The starting design is a nanobody that sits against its target, a DUF2442 domain-containing protein, mainly through its CDR3 loop.

Target sequence: MGQQKKAQLLTVTAAVYVTDNTLRITFSNGEERLLDFTPLMQQGICRKLQDKNYFKSFTLDPFTIDWNNEIGFASEYLYEQSVRL

Starting nanobody: EVQLVESGGGLVKPGGSLRLSCAASGFTFSSYEMAWFRQAPGKEREFVSKIDPGGSTEYADSVKGRFTISRDNAKNSLYLQMNSLRAEDTAVYYCARIVRSGIFLRKIWGQGTLVTVSS

A model of the two together, with the target as the first chain:
């Protein structure tokens, strides 16, 4: 019996910029959630997210929201930290 | 010191098959999720398939039923069996080591192997 994997339960199916530092993220369970990335923009390479053009340039795969192959947040973390609409 | 070396790419006709290999060194291969991505000319690199350390697999919808990912931990090798190839499968295929560190997910890439599907 393998452990329950977060990727099996939830993947990211869509993401849309809303305002400020917030994305609306749709997950494979049908939920839409909001995540404010402000706390995540404060250190290291993640400070690049403070540039709005860079922040809006994200791409998706099922397991991450990714910026320029430089910054990727795991989908399980995005779900855990986001707020249900 | 971490190395991922892809091989097995080539020219193949539509409907044909190819098997890609990725030889891994410089890390504990059996402990990591591994994946295949591909990049067609002028496009972003896209997910193809992944396999976790325990053998669970996932596939992009565009390749389900045609591609099979596998691993041989004794040989530190990752494989992609590609059947029923189509022109749209033409791309450079990359082996990737998936590293989860806290909240982050990063991909460590190989050099790629070219697959061309053409008459």

Residues are numbered sequentially along each chain, not by an antibody scheme. In CDR3, Ile103 and Leu105 form backbone hydrogen bonds with Ala74 and Gly72 on a target strand, while Phe104 rests against the target's Cys46 and Phe73. On either side, Arg100 and Lys107 make salt bridges to the target's Glu76 and Asp61. The nanobody's framework residue Phe47 meets the target's Pro62 and Phe63, and Lys50 of CDR2 also leans on Phe63. All structures here are computational predictions, and every outcome is calculated from the modelled interface rather than measured. Each mutant is compared with the parent sequence, meaning the best design up to that point.

What does R100Q, which removes a positive charge from CDR3, do? It leaves predicted binding about the same, and the parent sequence stays. Arg100 forms a salt bridge with Glu76 on a target helix, whereas Gln100 lies against the target's Ala74 and the nanobody shifts position. The new contact and placement may make up for the lost charge pair.

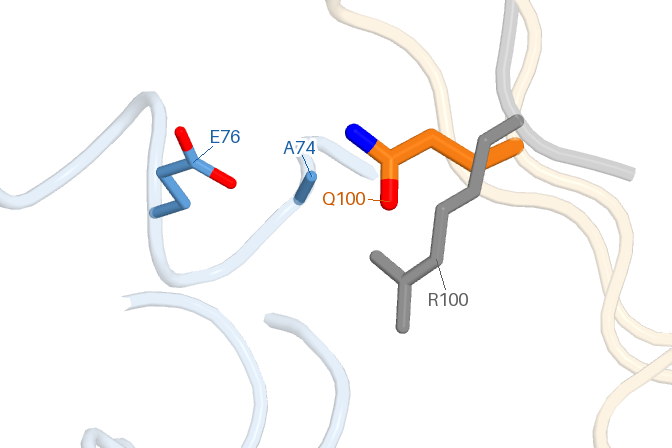
R100Q is shown with the old side chain in gray, the new one in orange and the target's Ala74 and Glu76 in blue. Throughout, dashed lines are the polar contacts of just the one model drawn; a bond that most other predictions lack is treated as absent in the text.

How does L105D, an acidic replacement in CDR3, fare? It is predicted to impair binding. Leu105 contacts the target's Phe63 and Ala74 while its backbone bonds to Gly72, but the mutant cannot be placed reliably on the target. A carboxylate is probably costly to bury against this nonpolar surface.

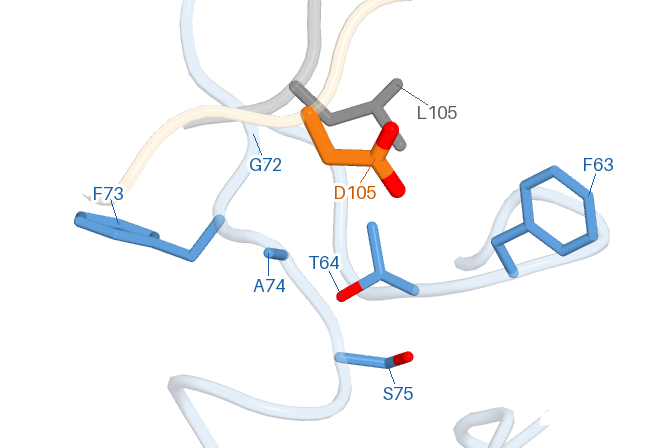
L105D appears beside target residues Phe63, Thr64, Gly72 and Ala74.

What if the same position becomes aromatic, with L105F? Predicted binding is impaired, so leucine stays. The model gives no dependable arrangement to compare with leucine's fit against the target's Phe63 and Ala74. Hydrophobicity alone seems insufficient, and a rigid ring may be awkward so close to the paired backbones.

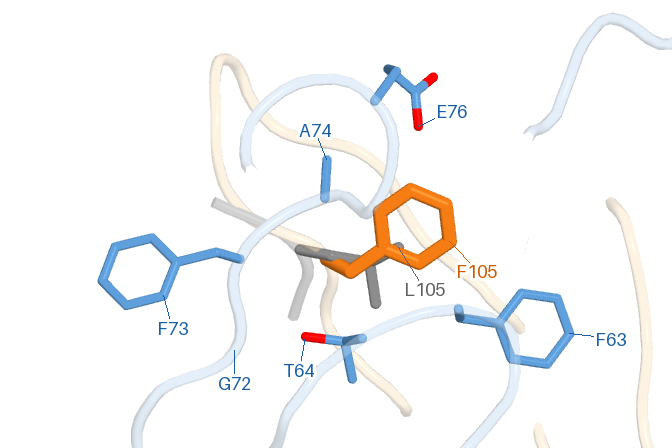
The target's Phe63, Gly72, Phe73 and Ala74 surround the L105F replacement.

Does I103Y, which puts a ring elsewhere in CDR3, make a difference? Binding is predicted to be essentially unchanged, and the replacement is not kept. Like isoleucine, tyrosine touches the target's Tyr77 and holds the backbone bond to Ala74, though it gives up the contact with Phe73. The position apparently has room for a larger side chain without profiting from it.

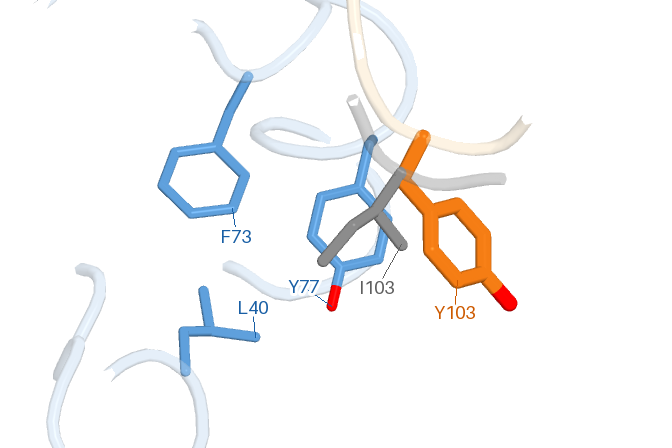
I103Y is drawn with Leu40, Phe73 and Tyr77 of the target.

What happens when I103P brings proline into the loop? This replacement is predicted to improve binding, and the mutant becomes the parent sequence. Pro103 keeps the contact with the target's Tyr77 and the backbone bond to Ala74, which proline can accept through its carbonyl, while the Phe73 contact drops out in this model. Tyrosine has the same partners, so contacts do not explain the gain. Proline's restricted backbone may hold the loop in a shape suited to the target strand.

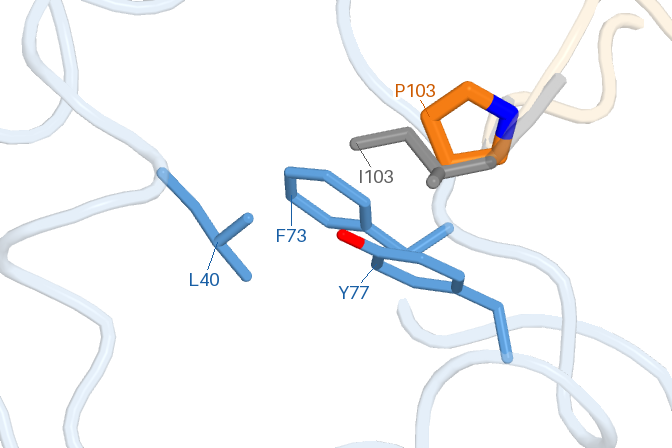
I103P is seen next to the target's Leu40, Phe73 and Tyr77.

With Pro103 in place, what comes of shortening a nearby side chain through L105V? Predicted binding holds about level, and the parent sequence keeps leucine. Leu105 now touches the target's Phe63, Thr64 and Ala74. Valine loses Phe63 but retains the others and the backbone bond to Gly72, which suggests that a compact aliphatic group is enough here.

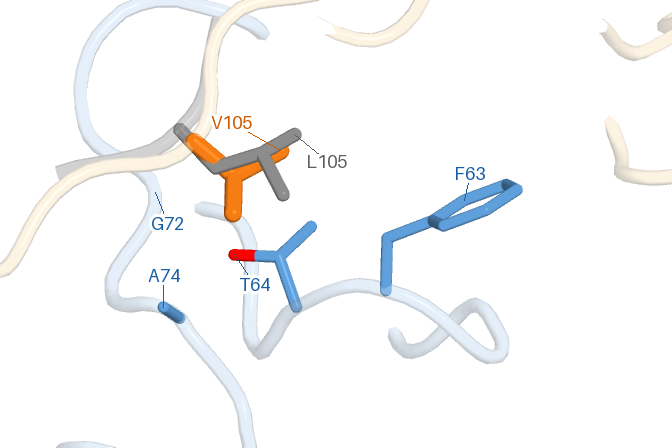
This view of L105V includes target residues Phe63, Thr64, Gly72 and Ala74.

How does F104L, an exchange of aromatic for aliphatic in CDR3, turn out? It is predicted to impair binding severely. Phe104 lies against Cys46 on a target helix and Phe73 on a target strand, and with leucine no convincing complex emerges. The broad, flat ring probably fills this site in a way that a smaller, branched group cannot.

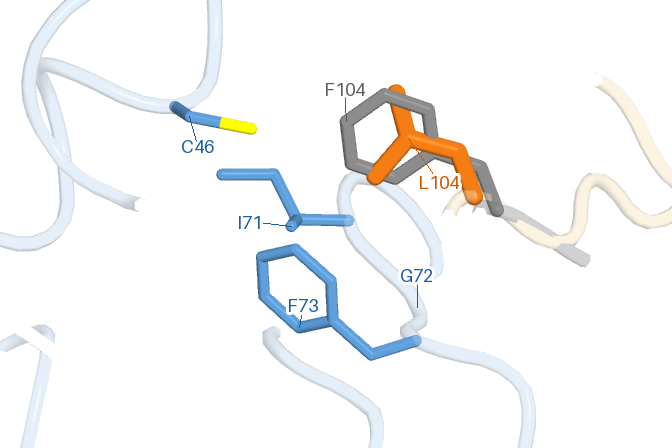
F104L is shown among the target's Cys46, Ile71, Gly72 and Phe73.

What is the effect of R100H? The prediction is impaired binding, so Arg100 remains. Arginine reaches the target's Glu76, whereas the histidine mutant's position on the target is uncertain. Histidine is shorter and mostly uncharged, and it may neither preserve the salt bridge nor adapt as glutamine seems to.

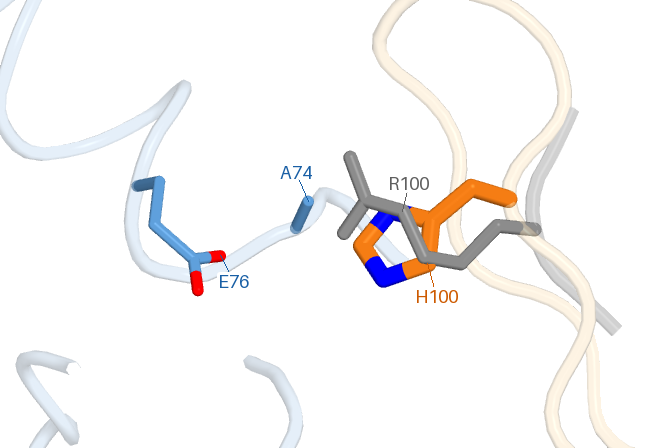
R100H is pictured with Ala74 and Glu76 of the target.

What follows when F104K puts a charge in the middle of the CDR3 contact stretch? Predicted binding is greatly impaired. The parent sequence sets its ring against the target's Cys46 and Phe73, but the mutant finds no well-defined placement. Lysine likely pays both for removing that ring and for bringing a charge to a nonpolar patch.

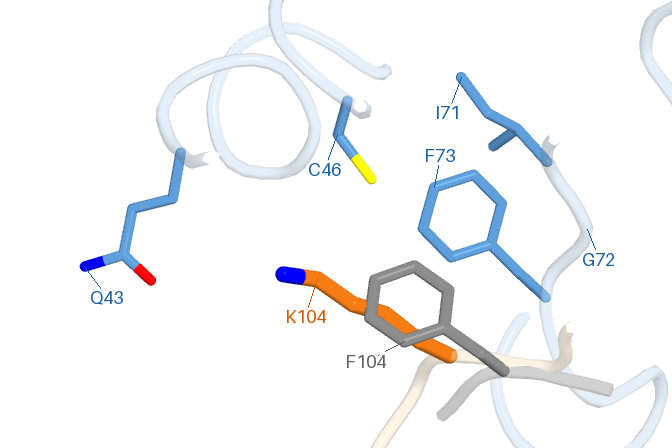
Target residues Gln43, Cys46, Ile71 and Phe73 frame the F104K replacement.

And what of F104I, which is uncharged and hydrophobic? A large impairment of binding is predicted, and Phe104 stays. The modelled complex is too uncertain to show whether isoleucine reaches the ring's partners on the target, Cys46 and Phe73. Together with leucine, it suggests that this site depends on size and shape as well as hydrophobicity.

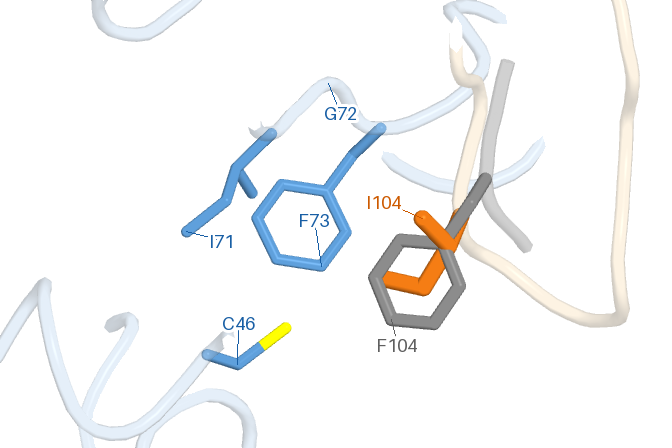
F104I is displayed against the target's Cys46, Ile71, Gly72 and Phe73.

How does the nanobody respond to R100Y? Tyrosine is predicted to impair binding and is not carried forward. In place of a complex with Arg100 paired to the target's Glu76, there is no trustworthy arrangement. Tyrosine can donate a hydrogen bond, but its stiff, neutral ring may be a poor substitute for a long, flexible side chain.

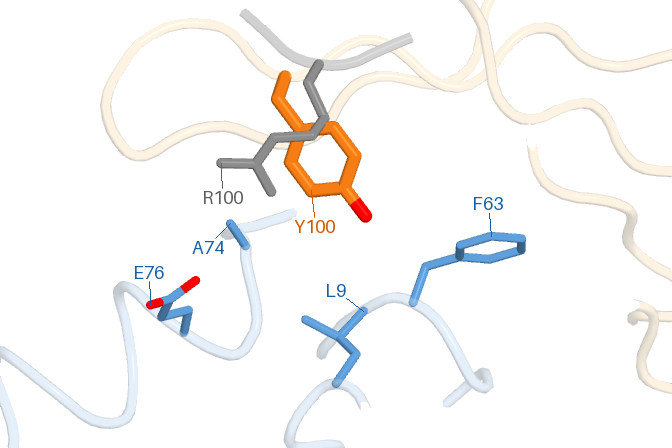
R100Y appears with target residues Leu9, Phe63, Ala74 and Glu76.

What does E58L do over in CDR2? It improves predicted binding, and Leu58 joins Pro103 in the parent sequence. Glu58 only grazes the target's Leu9 and Thr11, and leucine makes similarly light contact with Thr11 and Pro62. Such faint contacts explain little, although a nonpolar side chain may be easier than a charged one to bring near these uncharged residues.

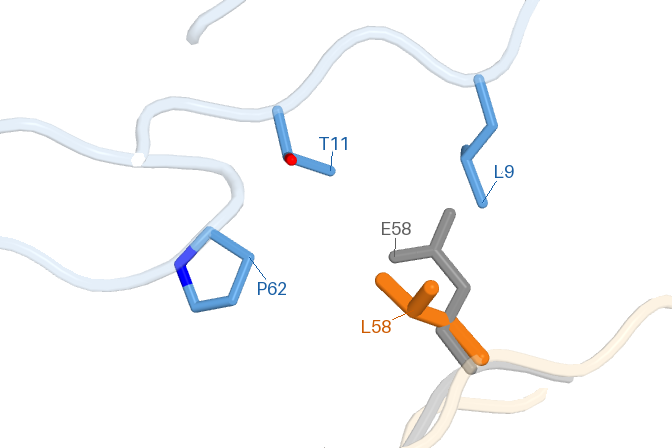
E58L is drawn near the target's Leu9, Thr11 and Pro62.

Where does F104M, with its flexible side chain, leave the design? Binding is predicted to be impaired, so the parent sequence is retained. Methionine keeps phenylalanine's contacts with the target's Cys46 and Phe73 and also reaches Ile71, so missing partners do not account for the result. Its flexibility may let it settle into the site without matching the close fit of an aromatic face.

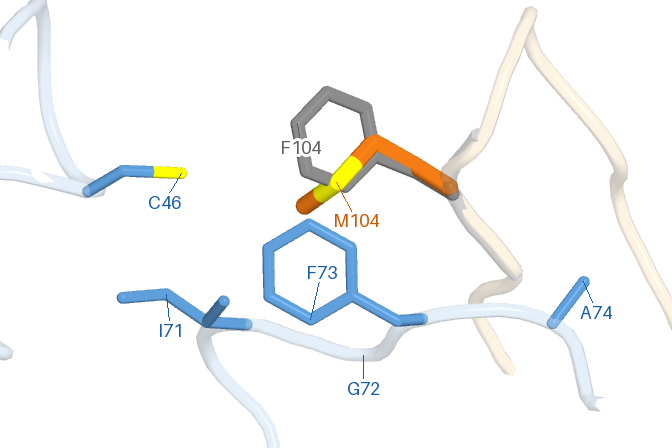
The F104M close-up includes Cys46, Ile71 and Phe73 of the target.

What results from K107Q, which neutralizes a charge toward the end of CDR3? It sharply impairs predicted binding. In the parent sequence, Lys107 makes a salt bridge to the target's Asp61 and a hydrogen bond to Thr64, while the mutant has no reliably modelled position. Glutamine can form hydrogen bonds but not ion pairs, so lysine's charge, and perhaps its reach, probably matters here.

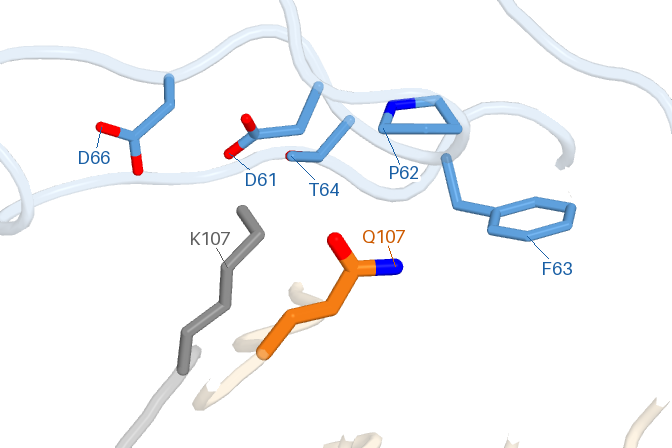
K107Q is shown alongside target residues Asp61, Thr64 and Asp66.

What happens when L58F places a ring in CDR2? The replacement is predicted to improve binding greatly, and it enters the parent sequence. Where Leu58 merely brushes the target's Thr11 and Pro62, Phe58 sits against both and extends to Phe63. The larger ring seems to close a gap, and aromatic faces generally pair well with proline and with other aromatic rings.

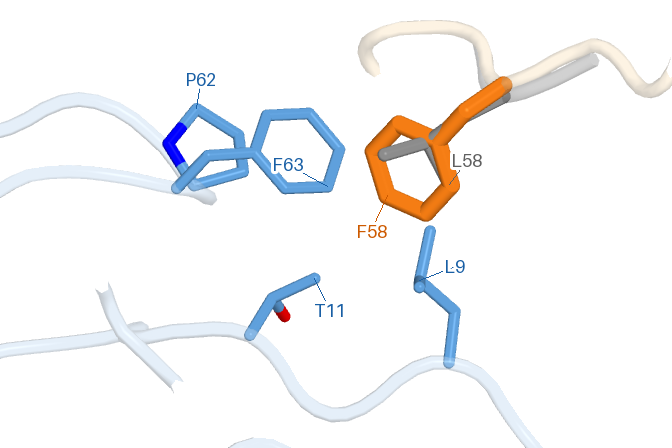
L58F is seen with the target's Leu9, Thr11, Pro62 and Phe63.

How does R100N, a short amide in CDR3, compare with this parent sequence? It is predicted to impair binding, and arginine is kept. The salt bridge to the target's Glu76 gives way to glancing contact with Ala74 and Glu76. Asparagine may be too short to compensate as glutamine appears to, although the two are tested in different parent sequences.

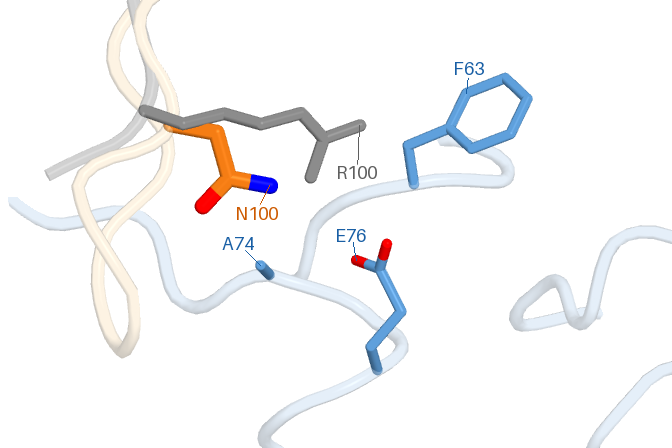
Phe63, Ala74 and Glu76 of the target accompany R100N.

What does L105Y, with its hydroxyl-bearing ring, bring to CDR3? Predicted binding is impaired, and Leu105 stays. Tyrosine preserves leucine's contacts with the target's Phe63, Thr64 and Ala74 and the backbone bond to Gly72. However, the nanobody's Lys107 loses its hydrogen bond to the target's Thr64, which suggests that a bulky side chain can keep its own contacts while disturbing a neighbor's.

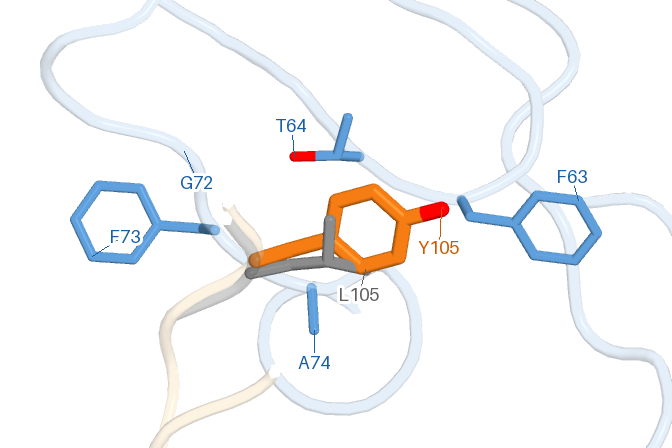
L105Y is pictured among target residues Phe63, Thr64, Gly72 and Ala74.

The best design overall carries I103P and E58F, the latter reached by way of leucine. It is predicted to bind far better than the starting nanobody, and its interface is modelled with confidence.

Final nanobody: EVQLVESGGGLVKPGGSLRLSCAASGFTFSSYEMAWFRQAPGKEREFVSKIDPGGSTFYADSVKGRFTISRDNAKNSLYLQMNSLRAEDTAVYYCARIVRSGPFLRKIWGQGTLVTVSS

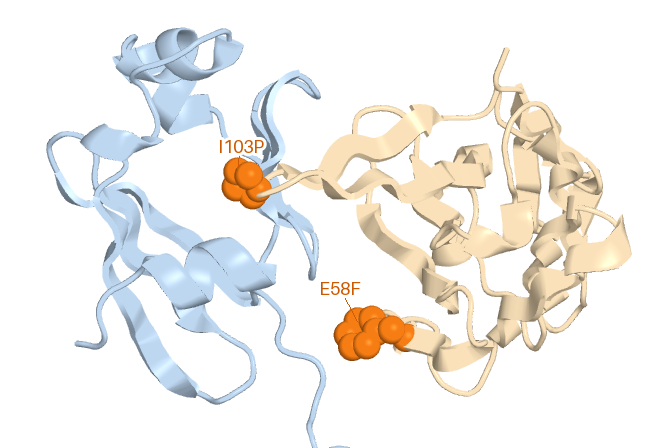
The whole final complex shows the target in pale blue, the nanobody in pale orange and the side chains changed by E58F and I103P as orange spheres.

For this target, the predictions favor a CDR3 that pairs its backbone with the strand at Gly72 and Ala74 and covers the nearby surface with well-fitted nonpolar side chains. Nanobody position 103 does best with proline, which lies against the target's Phe73 and Tyr77 in the final model. Position 104 calls for phenylalanine against the target's Cys46 and Phe73. Position 105 suits a modest aliphatic residue, leucine or valine, beside the target's Thr64 and Ala74. In CDR2, phenylalanine at position 58 covers the target's Thr11, Pro62 and Phe63, adding to the patch held by the nanobody's Phe47 and Lys50.

Around this core, the predictions favor positive charges facing the target's acidic residues. Lys107 pairs with the target's Asp61 and Asp66 in the final model and hydrogen bonds to Thr64. Arg100 pairs with the target's Glu76, though glutamine is tolerated there in the starting design. The framework adds Phe37 against the target's Asp61 and a hydrogen bond from Trp109 to the target's Asn69, but no mutant tests their importance. The replacements to avoid, by these predictions, are leucine, isoleucine, lysine or methionine at nanobody position 104, glutamine at 107, aspartate or an aromatic ring at 105, and histidine, tyrosine or asparagine at 100.